# Swapping residues in a nanobody against a Streptomyces arsenate reductase family protein

The target is an arsenate reductase family protein from Streptomyces.

Target sequence: MEIWINPACSKCRSAISLLDAEGAEYTVRRYLEDVPGEDEIRDVLDRLGLEPWDITRTGEAEAKELGIEEWARDAGSRDRWIKALSEHPKLIQRPIITADDGTALVGRTEEAVREAMSRQPAGSAPGASSTAV

Starting nanobody: QVQLQESGGGLVQAGGSLRLSCAAAGRTSRLFGMGWFRQAPGKEREFVGTMDWIFGGIYYADSVKGRFIISRDNAKNTVYLQMNSLKPEDTAVYYCAASTRNPNVNVEYAYWGQGTQVTVSS

Modelled complex:
């Protein structure tokens, strides 16, 4: 399990506190220091089952400066949004949790964090997948 | 991978001060926090203090609280241990350690330095 975090974000701290309380195994990524490229954002969007506008923090000053709220939200504009997230990583909604089954969630609620912990690879015995990968 | 290197150890008289440094290199964006441990001759390694990069918390062992100060230099990926009012019982090898998990909840540290000797003479 990997969690993309901004240390300044209270939801990130709350998600980590819950993971710790439950004894979950995870790695952190401070994505503002280790910025995701466009292809990595495409990959995480596929794992989330979401579009780039679903994970864009449109209330940020950088979002207002770009006028991103007025951009079209369709297939023709998708790459524009993805490029904006890579160039302006503060716009990425956080935390993003990639679960052990390879799916992802936006972990802003206790329910979402618990759901991420419950996700296991199909047909995998508990513990066996952690030794195989 | 993360590599840790301590420096700043030496000989100091009781009541004196010393500053240790720990430089971290490699994939430091994956670190949760860094801390200090010490081991005196014939004793078990003991916790000195820790700093986390996620919650911003700093925690000290009772034996050093008020005398030792942990700080960091984000630009150089370096953590410091300022040791004041040193006592002969502070004599030990001091180790820097780094964790990929919350060090206040999980006492296991994934990366260790080689250690630096601190000797406090009476």
């Amino acid at each position: 399990m990997e969690i993309w975090i901004n240390p300044a974000c209270s939801k990130c701290r709350s998600a980590i506190s819950l993971l710790d309380a439950e004894g979950a195994e995870y790695t952190v990524r401070r994505y503002l220091e280790d910025v995701p490229g466009e292809d990595e954002i495409r990959d995480v969007l596929d794992r989330l089952g979401l579009e780039p506008w679903d994970i864009t923090r449109t209330g940020e000053a950088e979002a207002k400066e770009l006028g991103i709220e007025e951009w079209a939200r369709d297939a023709g504009s998708r790459d524009r949004w993805i490029k904006a997230l890579s160039e302006h990583p503060k716009l990425i909604q956080r935390p993003i949790i990639t679960a052990d089954d390879g799916t992802a969630l936006v972990g802003r609620t206790e329910e979402a964090v618990r759901e991420a912990m419950s996700r296991q690879p199909a047909g995998s015995a508990p513990g066996a997948s952690s030794t195989a990968v | 991978q993360v590599q840790l290197q301590e420096s700043g150890g030496g000989l100091v008289q009781a009541g004196g001060s010393l500053r240790l440094s720990c430089a971290a290199a490699g994939r430091t964006s994956r670190l949760f926090g860094m801390g200090w441990f010490r081991q005196a001759p014939g004793k078990e390694r003991e916790f000195v203090g820790t700093m986390d990069w996620i919650f911003g918390g700093i925690y000290y062992a009772d034996s050093v609280k008020g005398r030792f100060i942990i700080s960091r230099d984000n630009a150089k990926n370096t953590v410091y241990l300022q040791m004041n009012s040193l006592k002969p019982e502070d004599t030990a090898v001091y180790y820097c350690a780094a964790s990929t998990r919350n060090p206040n909840v999980n006492v296991e540290y994934a990366y260790w330095g080689q250690g630096t000797q601190v000797t406090v003479s009476s």

Structures and outcomes alike are computed, not measured: each binding change reflects how a structure prediction model rates that variant's interface.

## Step 1: S29A

Binder S29 (numbered sequentially along the chain) sits in CDR1, where it makes a backbone hydrogen bond to target R30 and rests against target D34. Swapping it for alanine removes its hydroxyl.

The result is a better predicted binder and becomes the reference. A29 bonds backbone to backbone with target R30 and packs against target R30, E33 and D34. That bond needs no hydroxyl, and a plain methyl group probably fits more snugly here.

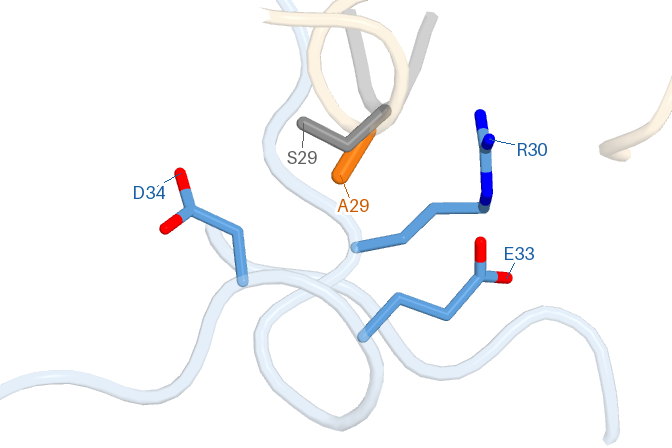
S29A is shown beside target R30, E33 and D34, with the old side chain in gray, the new one in orange and target residues in blue. Dashes in these pictures mark polar contacts in a single prediction; the text counts only contacts that most of the models share.

## Step 2: T100L

In CDR3, binder T100 only grazes target Y26, T27 and V28. Leucine replaces it with a longer, nonpolar side chain.

This swap is predicted to stabilize the complex, so it joins the reference. L100 merely brushes target Y26, which does little to explain the gain. Elsewhere, binder R72 no longer lies close to target R30, and separating those positive charges may help.

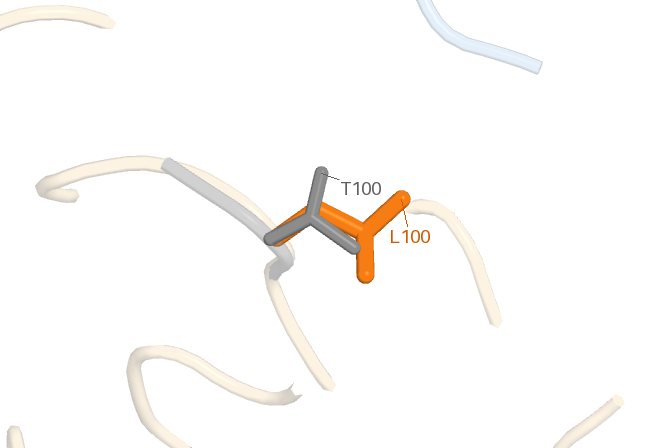
T100L is shown in close-up, with no target residue near enough to draw.

## Step 3: R101P

Next along CDR3, binder R101 lies against target E25 and forms a salt bridge with it. Here it becomes proline.

Predicted affinity falls sharply, and the reference keeps its arginine. The model cannot place this variant on the target with confidence. Proline gives up both the reach and the charge that suit a glutamate partner, and it also restricts the backbone, so any of these could contribute.

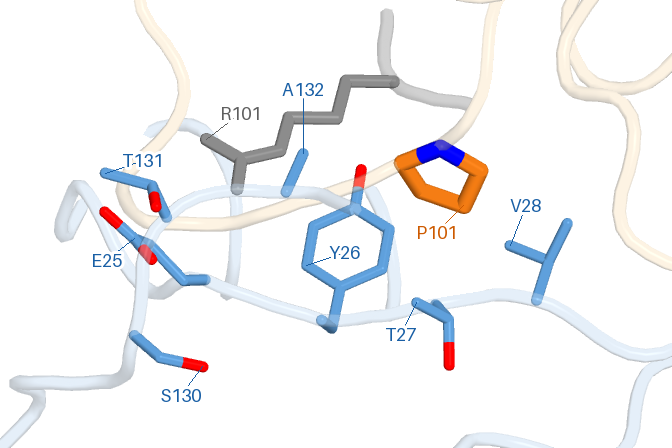
R101P is laid onto the earlier design's pose, near target residues including E25, Y26, T27 and V28.

## Step 4: R30Y, S99A, P103V and V107G

Binder R30 in CDR1 forms salt bridges with target E2 and D34, while also pressing against the positively charged target R29. It becomes tyrosine, alongside three CDR3 swaps, S99A, P103V and V107G, at positions with no lasting target contact.

Together they are expected to enhance affinity, and all four enter the reference. Binder Y30 packs against target T27 and R29 and hydrogen-bonds to D34, while the three CDR3 positions still lack steady contacts. Relieving the repulsion between arginines and adding ring packing may outweigh the lost salt bridges. The CDR3 swaps could also reshape their loop, however, so no single swap can take the credit.

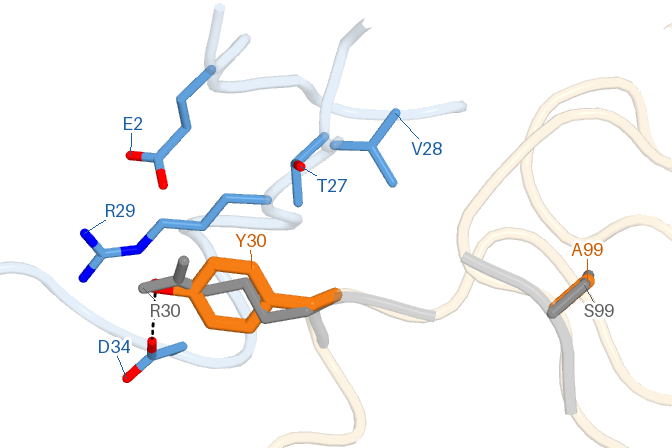
R30Y and S99A are shown with target E2, T27, V28, R29 and D34.

## Step 5: T28S, L31M, F32W and R101S

In CDR1, binder T28 and L31 each make a backbone hydrogen bond to target R30, and binder F32 nestles among target I16, Y26 and V28. They become serine, methionine and tryptophan, respectively. Binder R101, which in the current reference packs against target E25 without the salt bridge, becomes serine.

This combination is far inferior by the score and is dropped. No reliable pose emerges. Tryptophan may be too large for the phenylalanine's site, or serine too short to reach target E25, but the four effects cannot be separated.

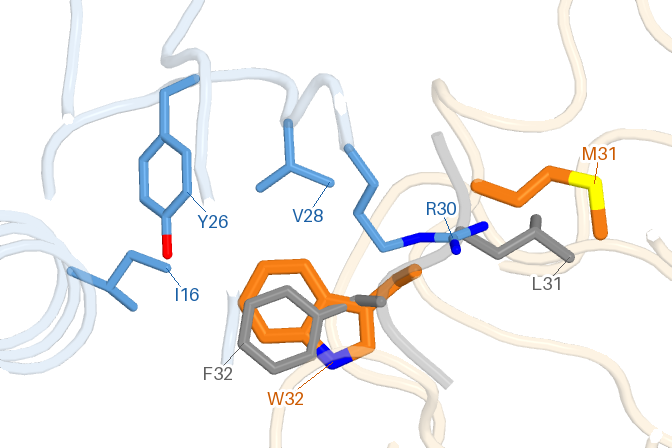
F32W and L31M are shown with target I16, Y26, V28 and R30.

## Step 6: W53L

Binder W53 in CDR2 rests against target R30. Leucine keeps the position hydrophobic but replaces the broad ring system with a smaller, branched side chain.

Expected affinity is essentially unchanged, and the reference retains W53. L53 makes only glancing contact with target R30, which suggests that the tryptophan's packing contributes little overall.

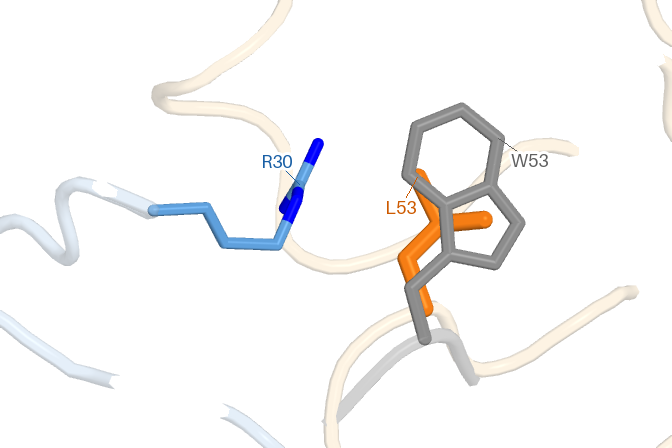
W53L is shown next to target R30.

## Step 7: F55W

Also in CDR2, binder F55 packs against R13 and I16 on a target helix. Tryptophan offers a larger aromatic surface in the same place.

The variant is a much poorer predicted binder and is set aside. W55 still touches both helix residues, but binder Y30 loses its hydrogen bond to target D34, and binder R72 again approaches target R30. The larger ring may shift the whole nanobody, preserving local contacts at a cost elsewhere.

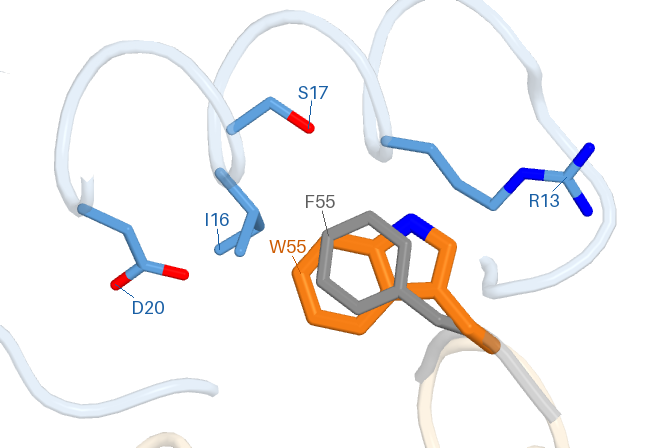
F55W is shown with target R13, I16, S17 and D20.

## Step 8: I54E

Binder I54 lies between the two aromatic residues just examined and, in the reference, packs against target I5. Glutamate puts a negative charge at this position.

The swap is predicted to destabilize the complex severely, so I54 stays. With no trustworthy pose, the new contacts are unknown. A likely cost is the loss of a close fit between two isoleucines, made worse by placing a carboxylate against a nonpolar surface.

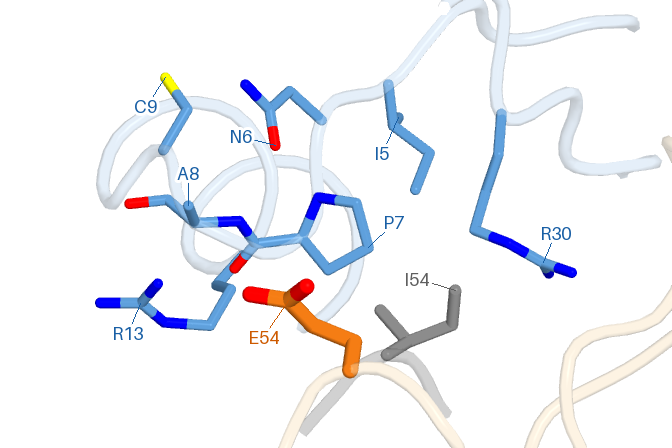
I54E is overlaid on the earlier design's pose, among target residues including I5, P7, R13 and R30.

## Step 9: A110D

Binder A110, toward the end of CDR3, has no consistent contact with the target. Aspartate adds a negative charge there.

The variant is about level with the reference by the score, and the swap is not carried forward. D110 also finds no steady partner, so the charge is probably tolerated because it stays out of the interface.

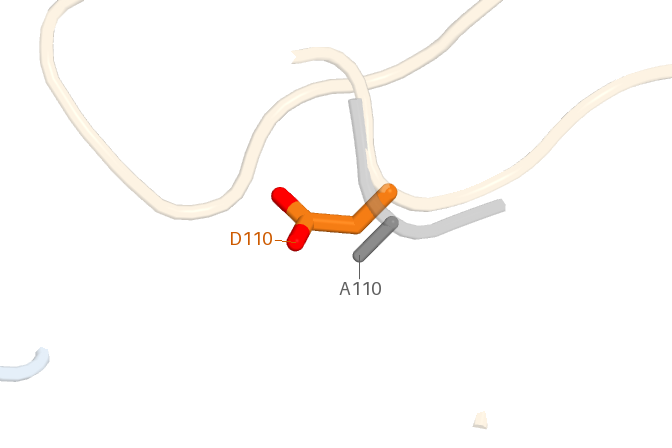
A110D is shown with no target residue close enough to appear.

## Step 10: I54P

This step returns to binder I54 and its contact with target I5. Proline is also largely nonpolar, but its side chain loops back onto the backbone.

It is expected to reduce affinity greatly, and the reference is unchanged. The model finds no convincing arrangement for the pair. Avoiding a charge seems insufficient here: proline may lack the shape to meet target I5, or it may bend CDR2.

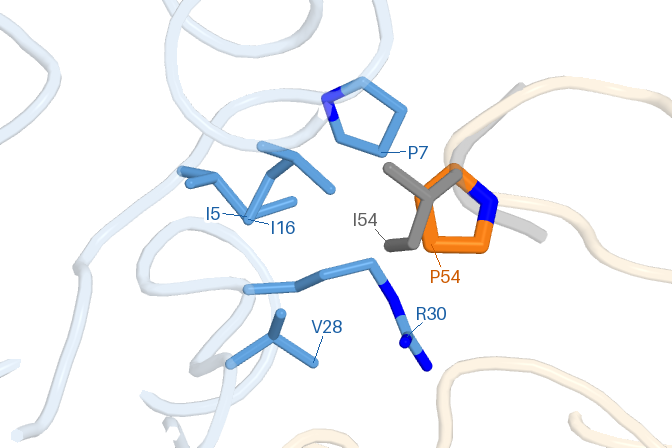
I54P is placed on the earlier design's pose, with target I5, P7, I16, V28 and R30.

## Step 11: R101F

Binder R101, lying against target E25, now becomes phenylalanine, which is bulky but uncharged.

Predicted binding is far weaker, and R101 remains. The variant's placement is too uncertain to read contacts from. Because phenylalanine lacks proline's backbone restriction, the two results together suggest that arginine's long, flexible, positive side chain matters beside this acidic residue.

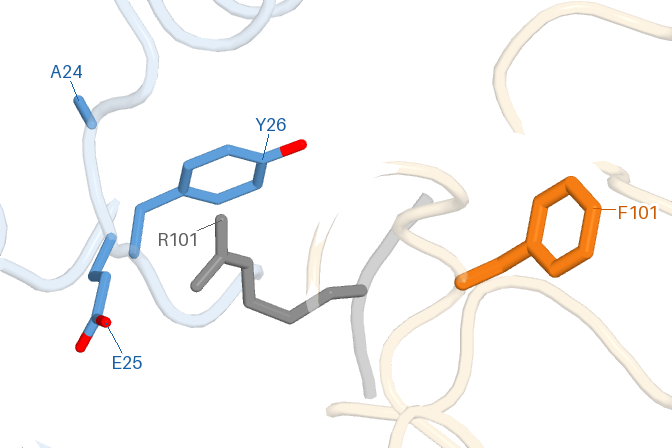
R101F is laid onto the earlier design's pose beside target A24, E25 and Y26.

## Step 12: F55I

The ring of binder F55 spans target R13 and I16. Isoleucine is a smaller, branched hydrophobic alternative.

By the score this variant is greatly inferior, and it is discarded. I55 touches target R13 but no longer I16. Binder F32 also loses target I16 and V28, and binder Y30 loses target T27. New contacts appear, from binder Y30 to target R29 (a hydrogen bond) and D34 (packing), and from binder I54 to target V28, but they apparently do not compensate. With both larger and smaller replacements faring badly, phenylalanine's shape probably helps seat the neighboring loops.

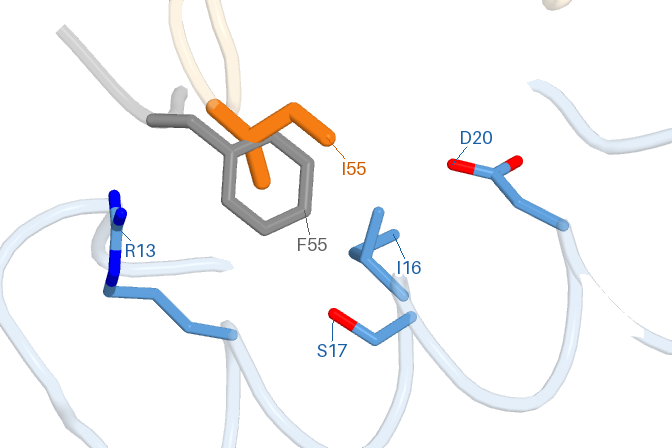
F55I is shown alongside target R13, I16, S17 and D20.

## Step 13: I54G

Glycine removes the side chain with which binder I54 meets target I5, and it makes the backbone more flexible.

A far poorer predicted binder results, so the isoleucine is kept. No dependable pose is available. Glutamate, proline and glycine differ widely, and the simplest reading of their shared outcome is that all lose isoleucine's hydrophobic fit, perhaps along with the loop shape it supports.

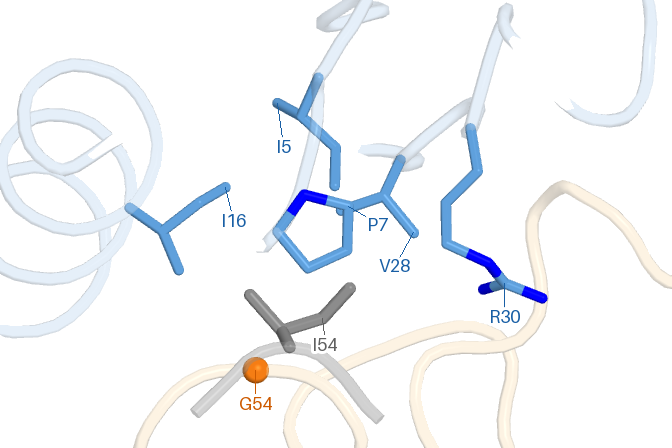
I54G is superimposed on the earlier design's pose, with target I5, P7, I16, V28 and R30.

## Step 14: A29L, Y30E, F32Y and V105F

Binder A29, bonded to the backbone of target R30 and tucked against E33 and D34, grows to leucine. Binder Y30, which contacts target T27, R29 and D34, becomes glutamate. Binder F32 gains a hydroxyl beside target I16, Y26 and V28, and binder V105 in CDR3, resting on target D20, becomes phenylalanine.

The set is predicted to destabilize the complex strongly, and none of it is kept. The model settles on no clear binding mode. Crowding at binder positions 29 or 105, an acid near target D34 and a hydroxyl in a hydrophobic patch are all plausible causes, but this step isolates none.

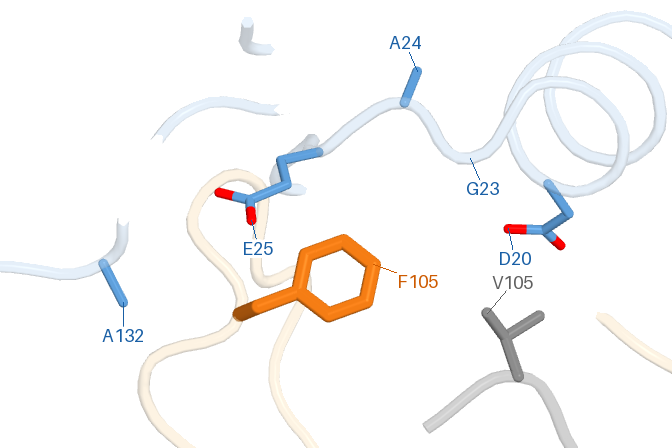
V105F is laid onto the earlier design's pose, near target residues including D20, G23, A24 and E25.

## Step 15: A29I, Y30F, W53M and I54F

Binder A29 becomes a bulkier isoleucine beside target E33 and D34, while Y30F removes the hydroxyl from the tyrosine that hydrogen-bonds to target D34. In CDR2, methionine replaces W53 against target R30, and phenylalanine replaces I54 against target I5.

Expected affinity drops steeply, and the reference stands. The pose is again too uncertain to show new contacts. Since binder position 53 tolerates leucine while position 54 is sensitive to every single swap tried, I54F is a reasonable suspect, although any of the four could contribute.

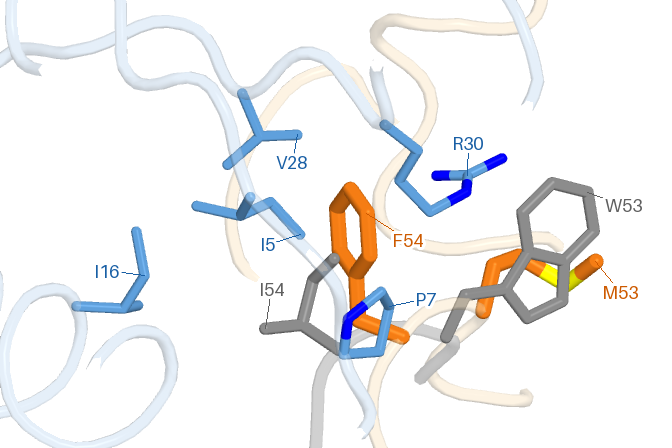
I54F and W53M are overlaid on the earlier design's pose, with target I5, P7, I16, V28 and R30.

## The final design: S29A, R30Y, S99A, T100L, P103V and V107G

The best design overall is the reference from step 4, which also carries the swaps from steps 1 and 2. It is a far better predicted binder than the starting nanobody, and its interface is modelled with moderate confidence.

Final sequence: QVQLQESGGGLVQAGGSLRLSCAAAGRTAYLFGMGWFRQAPGKEREFVGTMDWIFGGIYYADSVKGRFIISRDNAKNTVYLQMNSLKPEDTAVYYCAAALRNVNVNGEYAYWGQGTQVTVSS

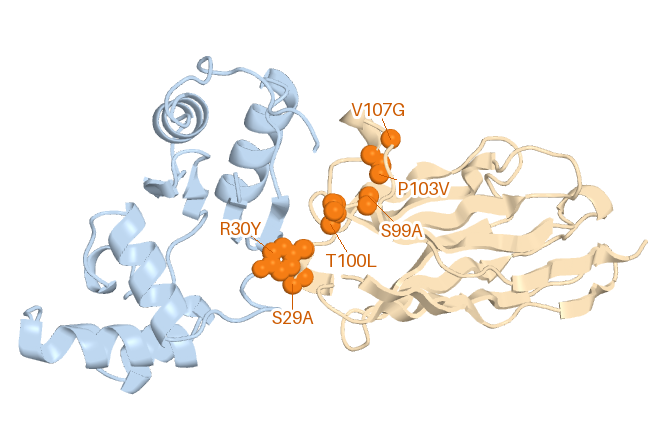
The whole final complex is shown with the target in pale blue, the binder in pale orange and the side chains that differ from the start as orange spheres.

## What this target wants from a binder

The predictions favor a CDR1 that holds target R30 through backbone hydrogen bonds from binder positions 28, 29 and 31, with a small alanine at 29. Binder F32 covers the hydrophobic patch of target I16, Y26 and V28, and a neutral tyrosine at binder position 30 appears to suit the mixed charges of target R29 and D34. Both aromatic positions were varied only in groups, so those preferences are tentative.

In CDR2, the favored side chains are isoleucine at 54, against target I5, and phenylalanine at 55, against target R13 and I16. In CDR3, the predictions prefer leucine to threonine at 100 and favor arginine at 101 beside target E25, while binder N102 and V105 contact target D20.

Binder positions 53 and 110 look more forgiving, accepting leucine and aspartate respectively. The predictions argue against an acid, proline or glycine at 54, a larger ring or a smaller branched side chain at 55, and giving up the arginine at 101. They also hint that binder arginines are best kept away from target R29 and R30.